User: The target is a DUF1236 domain-containing protein from Microvirga, and the starting design is a 65-residue minibinder.

Target: MKATMLAAATAVGLMAAVPAGAQTSVTTTTTETTGSITIAPEKRTVIRQRLSTAKPVTVKENVTVGWTVPETVELQTVPDTIVSDIPSVKGYSYFVYNDDVVLVDPKTRKVVTIVE

Starting binder: SREMRRRIRDMLLREINRFETFLNYFVLFARQNLGPEEARMARRIKKFYLRFLRFLRRLVYRAFN

Predicted starting complex, target first:
Amino acid sequence: MKATMLAAATAVGLMAAVPAGAQTSVTTTTTETTGSITIAPEKRTVIRQRLSTAKPVTVKENVTVGWTVPETVELQTVPDTIVSDIPSVKGYSYFVYNDDVVLVDPKTRKVVTIVE
Amino acid sequence: SREMRRRIRDMLLREINRFETFLNYFVLFARQNLGPEEARMARRIKKFYLRFLRFLRRLVYRAFN
């Protein structure tokens, strides 16, 4: 029973260096842009927790940003509850691949972002 | 005390989510300030801990459902 609370205390110490109310600048400046949309680290957690329960899809190709998703892959629409919290994902669809949530533009069926 | 169990459950899940968010910042930091090898290592570390956090969430749901 090592200090599981110690691990939490250490994590709290690190999180204290980035005040929750003022970390908008960190979120804004540190978001990764590897596709056409950006998602803050806090919102990536929300997306993973809310959407990763969908049935995972198996594909033979490498899933990367800009890849055109075959029609054999069934896409799910991002729920409005998530869009309310994260407007930048409005209108996108998703599927789960290899424990990642892959966001797709349903009009082009191109991968816009992968939430690892 | 059903309300208390729900509050404890939500509190624990919130702490687990905070740790996952920390992992996202950890990977981002490695990607932006260190080299590609360090970023790959950080992502592997995150994936390892995500499996553990998934287990912890399941335990919390079973204990406080």

How does the binder sit?

Expert: Every structure and binding outcome here is a computational estimate, and none has been measured. The binder's first helix lies against a target helix. Binder residues Asn17, Glu20, Thr21 and Asn24 gather around target Thr45, while binder Tyr25 meets target Pro41 and Glu42. Farther along, the binder's Leu28, Arg31 and Gln32 reach the target's Thr30 to Glu32 stretch. From the second helix, Lys46, Lys47, Arg54 and Arg57 meet target Glu116, Asp100, Asp99 and Gln49, respectively.

User: Binder Leu50 only grazes target Arg48 and Glu116. Is glutamine in place of Leu50 a gain-of-affinity change?

Expert: No, predicted affinity is about the same, so the starting design remains the current lead. The pose shifts and binder Lys46 settles against target Glu116, but glutamine makes the same glancing contacts as leucine, probably too slight to matter.

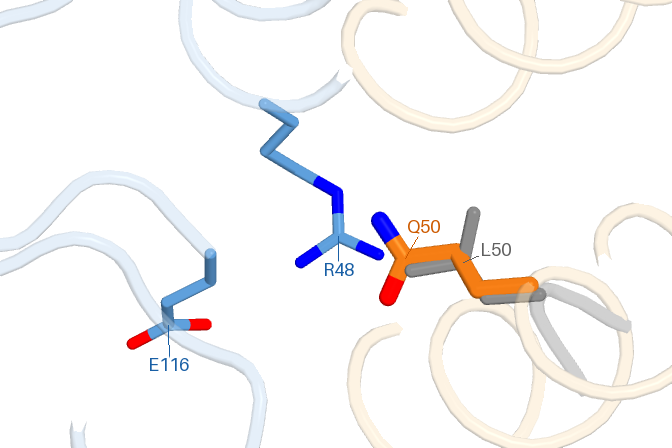
Glutamine (orange) in place of binder Leu50 (gray), with target Arg48 and Glu116 (blue). The close-ups each come from a single predicted structure, whose polar contacts are dashed; the discussion ignores those that don't recur across predictions.

User: Binder Arg57 rests against target Gln49 and hydrogen-bonds to it. Does glutamate in place of Arg57 make it bind better?

Expert: No, it is predicted to bind worse. The mutant has no reliable pose. Shorter glutamate may fail to reach Gln49, and it adds negative charge to a helix facing acidic target residues.

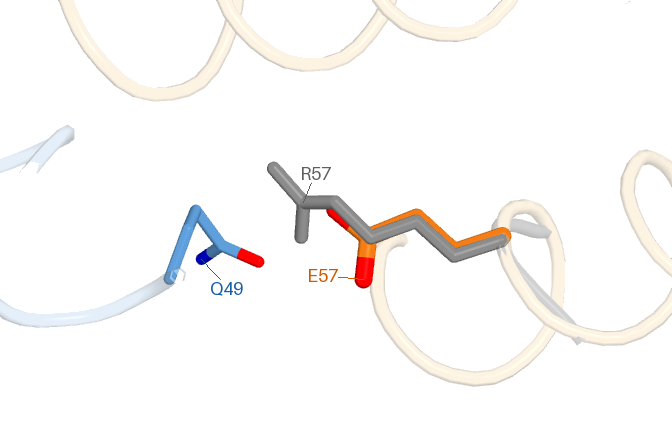
Glutamate in place of binder Arg57, overlaid on the earlier pose with target Gln49.

User: Binder Lys46 hydrogen-bonds to the backbone of target Glu116, while binder Arg18 and Tyr61 have no stable target contact. True or false: glutamate in place of Arg18, alanine in place of Lys46 and arginine in place of Tyr61 together alter binding very little.

Expert: False; predicted binding deteriorates, and the binder's placement becomes uncertain. Alanine cannot make lysine's side-chain hydrogen bond, which may contribute, but the three effects cannot be separated.

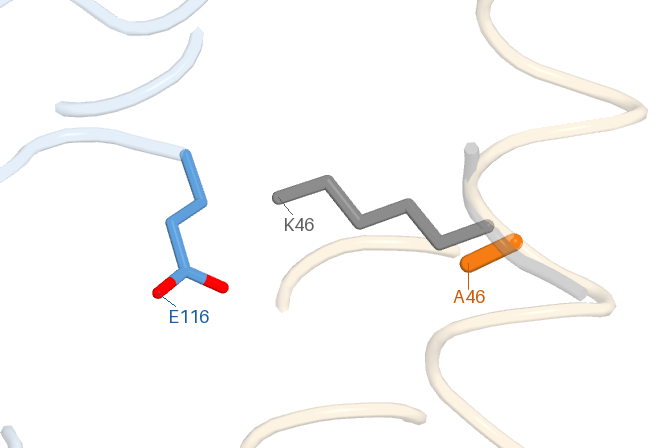
Alanine in place of binder Lys46, overlaid on the earlier pose with target Glu116.

User: Binder Glu20 touches target Thr45, forms a salt bridge with Arg48 and hydrogen-bonds to Gln49. Binder Leu28 lies against target Thr30 and Glu32. Does affinity rise with leucine in place of Arg18, glutamine in place of Glu20 and threonine in place of Leu28?

Expert: No, computed affinity falls, and no dependable pose emerges. Neutral glutamine cannot keep the salt bridge, a plausible cost, although the other changes could also be responsible.

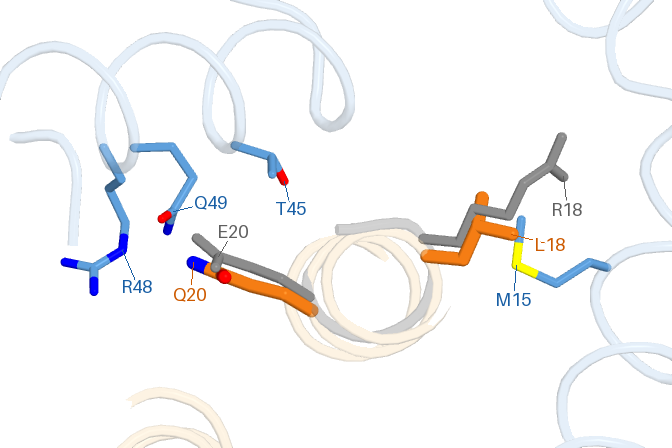
Glutamine in place of binder Glu20 and leucine in place of Arg18, overlaid with target Met15, Thr45, Arg48 and Gln49.

User: Binder Asn24 sits against target Pro41, hydrogen-bonding to its backbone and to Thr45. Is binding better with aspartate in place of Asn24, alanine in place of Leu28 and arginine in place of Leu50?

Expert: No, this mutant is expected to bind worse, and its contacts are unresolved. Alanine offers less packing surface, and arginine might repel target Arg48, but the combined result says little about any single change.

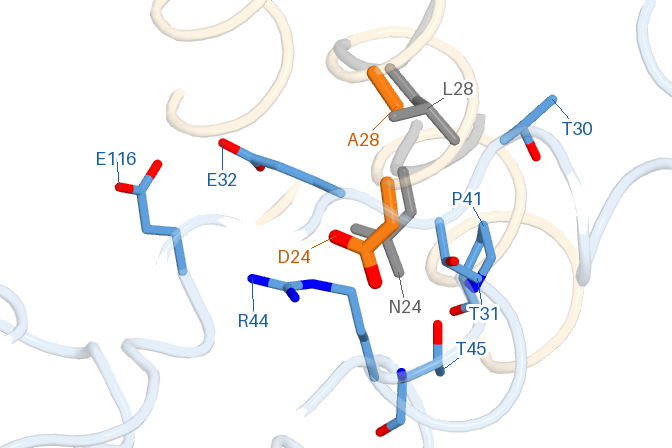
Aspartate in place of binder Asn24 and alanine in place of Leu28, overlaid with target residues including Thr30, Glu32, Pro41, Arg44 and Thr45.

User: True or false: binding moves very little with glutamate in place of Arg18, alanine in place of Leu28 and glutamine in place of Lys46.

Expert: Of these binder residues, Leu28 meets target Thr30 and Glu32, and Lys46 meets Glu116. The statement is false; modelled binding weakens, with no trustworthy pose. Disturbing contacts on both binder helices could explain it, though no change is tested alone.

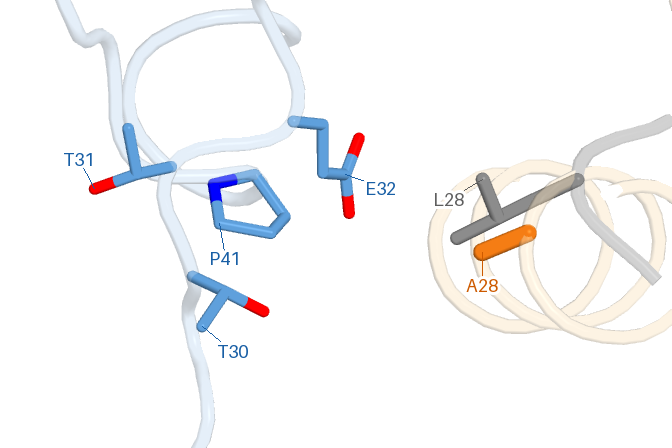
Alanine in place of binder Leu28, with target Thr30, Thr31, Glu32 and Pro41.

User: Back to binder Asn24, which hydrogen-bonds to target Pro41 and Thr45. Is aspartate in place of Asn24, by itself, a gain-of-affinity change?

Expert: Yes, predicted affinity improves greatly, and this mutant becomes the current lead. Asp24 stays against Pro41 and trades those hydrogen bonds for salt bridges with target Arg44 and Arg48. A carboxylate paired with two arginines probably drives the gain. As the pose shifts, binder Thr21 also reaches Pro41, and Lys46 swaps its backbone hydrogen bond to target Glu116 for a salt bridge. The accompanying changes in the earlier triple mutant apparently masked this benefit.

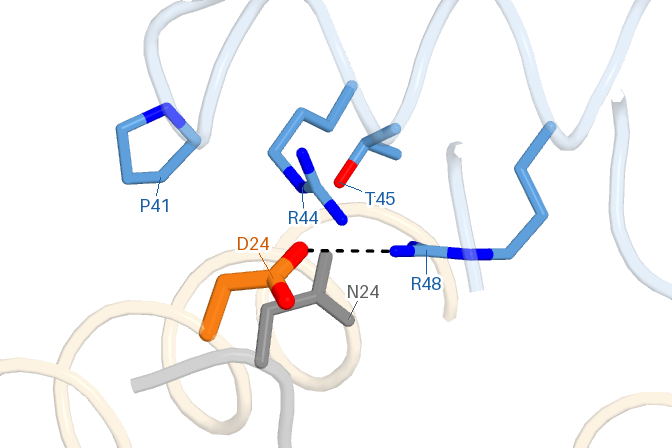
Aspartate in place of binder Asn24, with target Pro41, Arg44, Thr45 and Arg48.

User: In the current lead, Glu20 touches target Thr45 and pairs with Arg48. Does arginine in place of Glu20 improve binding?

Expert: No, predicted binding is far worse, and the mutant cannot be placed reliably. Reversing the charge likely turns attraction to Arg48 into repulsion.

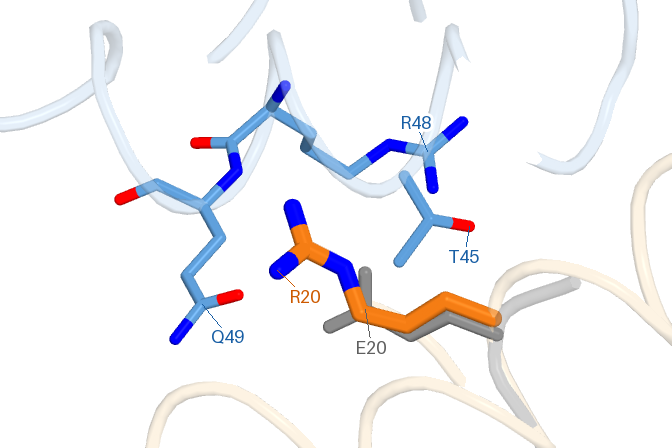
Arginine in place of binder Glu20, overlaid on the earlier pose with target Thr45, Arg48 and Gln49.

User: Binder Leu28 now leans on target Pro41. True or false: compared with the current lead, phenylalanine in place of Leu28 alters binding very little.

Expert: False; computed binding deteriorates sharply, leaving no clear pose. Both side chains are hydrophobic, so the ring's bulk or shape may be the problem.

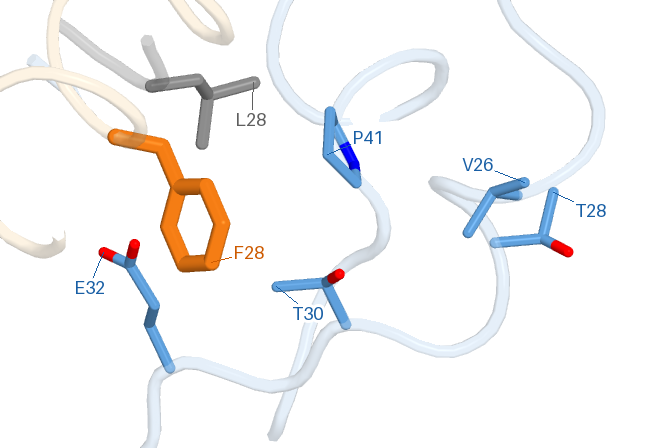
Phenylalanine in place of binder Leu28, with target Val26, Thr28, Thr30, Glu32 and Pro41.

User: Binder Glu15 has no lasting target contact, Gln32 brushes target Thr27, and Leu50 now rests on target Arg48. Is affinity gained with proline in place of Glu15, glutamate in place of Gln32 and phenylalanine in place of Leu50?

Expert: No, predicted affinity drops. Phe50 meets target Arg48 and Glu116, while Pro15 and Glu32 have no consistent partner. In the shifted pose, binder Asp24 and Arg54 lose their salt bridges to target Arg44 and Asp99, and Leu28 leaves target Pro41. Proline may distort the first helix, but its effect is not isolated.

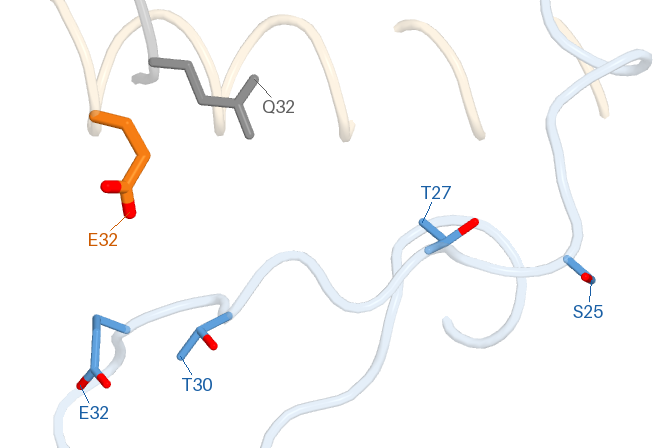
Glutamate in place of binder Gln32, with target Ser25, Thr27, Thr30 and Glu32.

User: Binder Arg54 lies against target Asp99 in a salt bridge. Does tyrosine in place of Arg54 make it bind better?

Expert: No, it is expected to bind much worse, and no convincing pose appears. Uncharged tyrosine cannot replace the salt bridge, suggesting that this acidic target loop favors a positive partner.

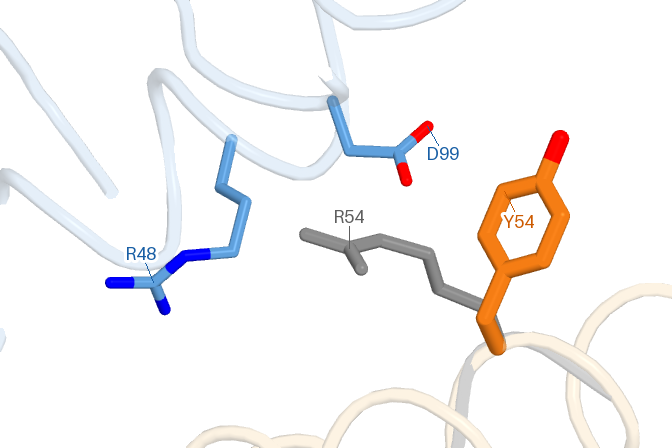
Tyrosine in place of binder Arg54, overlaid on the earlier pose with target Arg48 and Asp99.

User: Binder Asp24 touches target Pro41 and bridges Arg44 and Arg48. True or false: lysine in place of Asp24 makes little difference.

Expert: False; predicted binding falls steeply. The new contacts are uncertain, but lysine would presumably repel both arginines. That fits the order at this position: negative ahead of neutral, and positive failing to hold a pose.

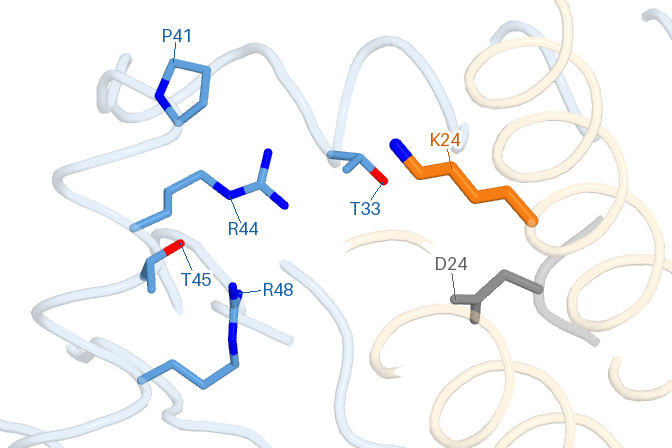
Lysine in place of binder Asp24, with target Thr33, Pro41, Arg44, Thr45 and Arg48.

User: Binder Asn17 contacts target Thr45 and hydrogen-bonds to Gln49. Is phenylalanine in place of Asn17 a gain-of-affinity change?

Expert: Yes, modelled affinity improves greatly, so the current lead now carries Phe17 and Asp24. The ring covers target Thr45 and Val46, and burying that nonpolar surface probably outweighs the lost hydrogen bond. The pose adjusts, bringing binder Glu20 against target Gln49 and taking binder Leu28 off target Pro41.

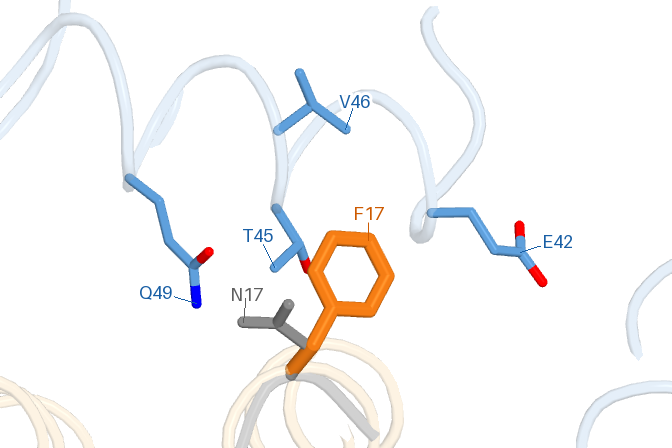
Phenylalanine in place of binder Asn17, with target Glu42, Thr45, Val46 and Gln49.

User: Binder Leu50 still rests on target Arg48. Does phenylalanine in place of Leu50, alone, improve binding?

Expert: No, predicted binding stays about the same, and the change is not kept. The ring reaches target Glu116 as well as Arg48, and the shifted pose moves binder Lys46 and Arg54 away from that arginine's like charge. However, binder Thr21 loses a backbone hydrogen bond to target Thr45, so gains and losses may cancel.

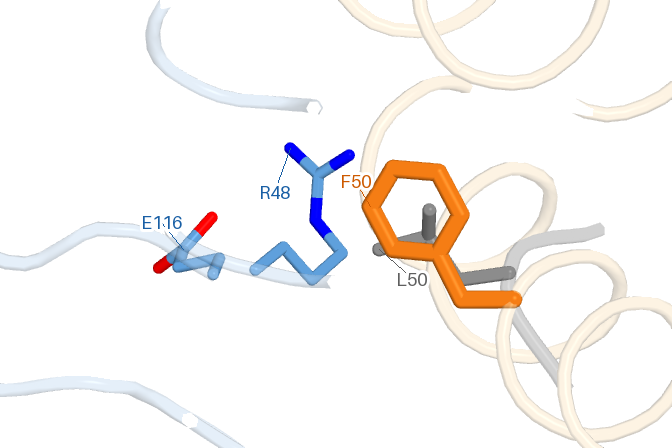
Phenylalanine in place of binder Leu50, with target Arg48 and Glu116.

User: Unlike Leu50, binder Phe26 and Phe52 make no persistent target contact. True or false: glutamate in place of Phe26, phenylalanine in place of Leu50 and glutamate in place of Phe52 together alter binding very little.

Expert: False; computed binding improves, and all three changes join the current lead. Phe50 again meets target Arg48 and Glu116, and binder Lys46 and Arg54 again move clear of Arg48. Binder Leu28 returns to target Pro41, while Arg54 loses a hydrogen bond to the backbone of target Asp99. Neither glutamate steadily engages the target, and Phe50 alone makes little difference, so the contacts do not fully explain the gain. Lowering the binder's positive charge might help indirectly.

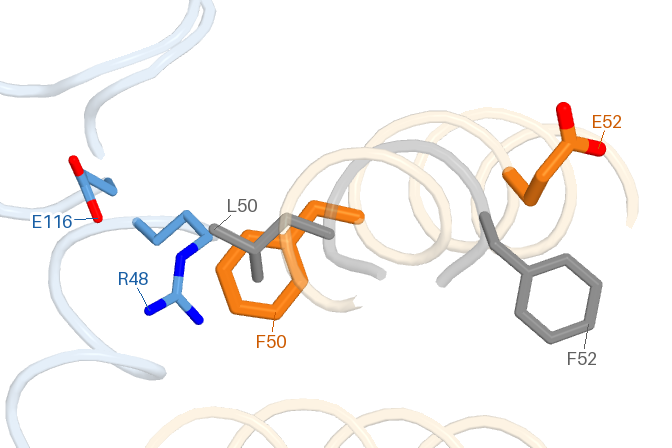
Phenylalanine in place of binder Leu50 and glutamate in place of Phe52, with target Arg48 and Glu116.

User: Binder Tyr25 lies against target Pro41 and Glu42, hydrogen-bonding to the latter. Binder Lys47 pairs with target Asp100, and Arg57 touches target Gln49. Does affinity rise with aspartate in place of Tyr25, isoleucine in place of Lys47 and glutamate in place of Arg57?

Expert: No, predicted affinity is far lower, with no credible pose. Losing an aromatic contact and a salt bridge while placing an acid near Glu42 could all hurt. Glutamate at binder position 57 is already unfavorable in the starting design, but each change's share here is unknown.

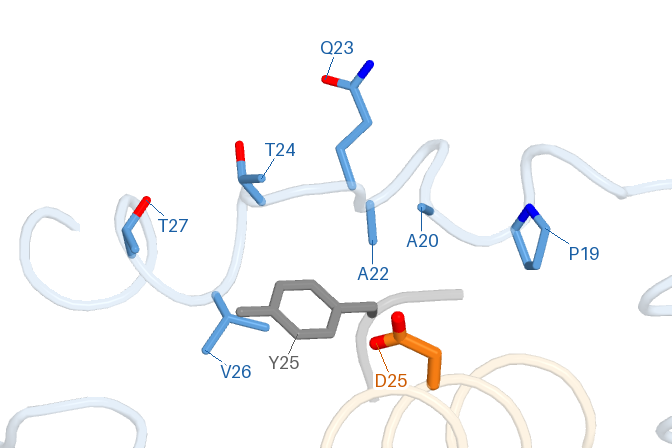
Aspartate in place of binder Tyr25, with target residues including Pro19, Gln23, Thr24 and Val26.

User: Which design comes out best overall?

Expert: The one carrying Phe17, Asp24, Glu26, Phe50 and Glu52. It has a confidently modelled interface and is predicted to bind far better than the start.

Final binder: SREMRRRIRDMLLREIFRFETFLDYEVLFARQNLGPEEARMARRIKKFYFRELRFLRRLVYRAFN

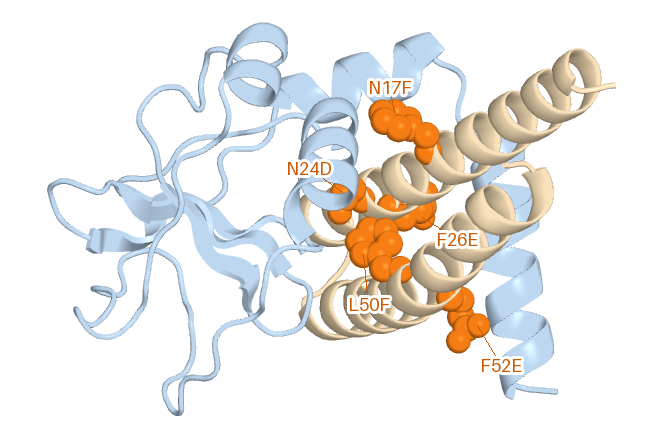
The final complex, with the target pale blue, the binder pale orange and side chains that differ from the start as orange spheres.

User: What does this target want from a binder?

Expert: On the binder's first helix, the predictions favor acids at positions 20 and 24, both facing target Arg48 and the latter also Arg44, plus phenylalanine at 17 over target Thr45 and Val46. Binder Thr21, Tyr25 and Leu28 complete the packing around target Pro41.

On the second helix, they favor positive side chains toward the target's acids: Arg54 to Asp99, Lys47 to Asp100, and Arg43 and Lys46 to Glu116, though of these only Arg54 is tested alone. Binder Arg57 suits target Gln49. Position 50 tolerates leucine, glutamine or phenylalanine, and the glutamates at 26 and 52 are supported only in combination with Phe50.

The predictions argue against positive charge at binder positions 20 or 24, phenylalanine at 28, tyrosine at 54, glutamate at 57 and, more tentatively, proline within the first helix.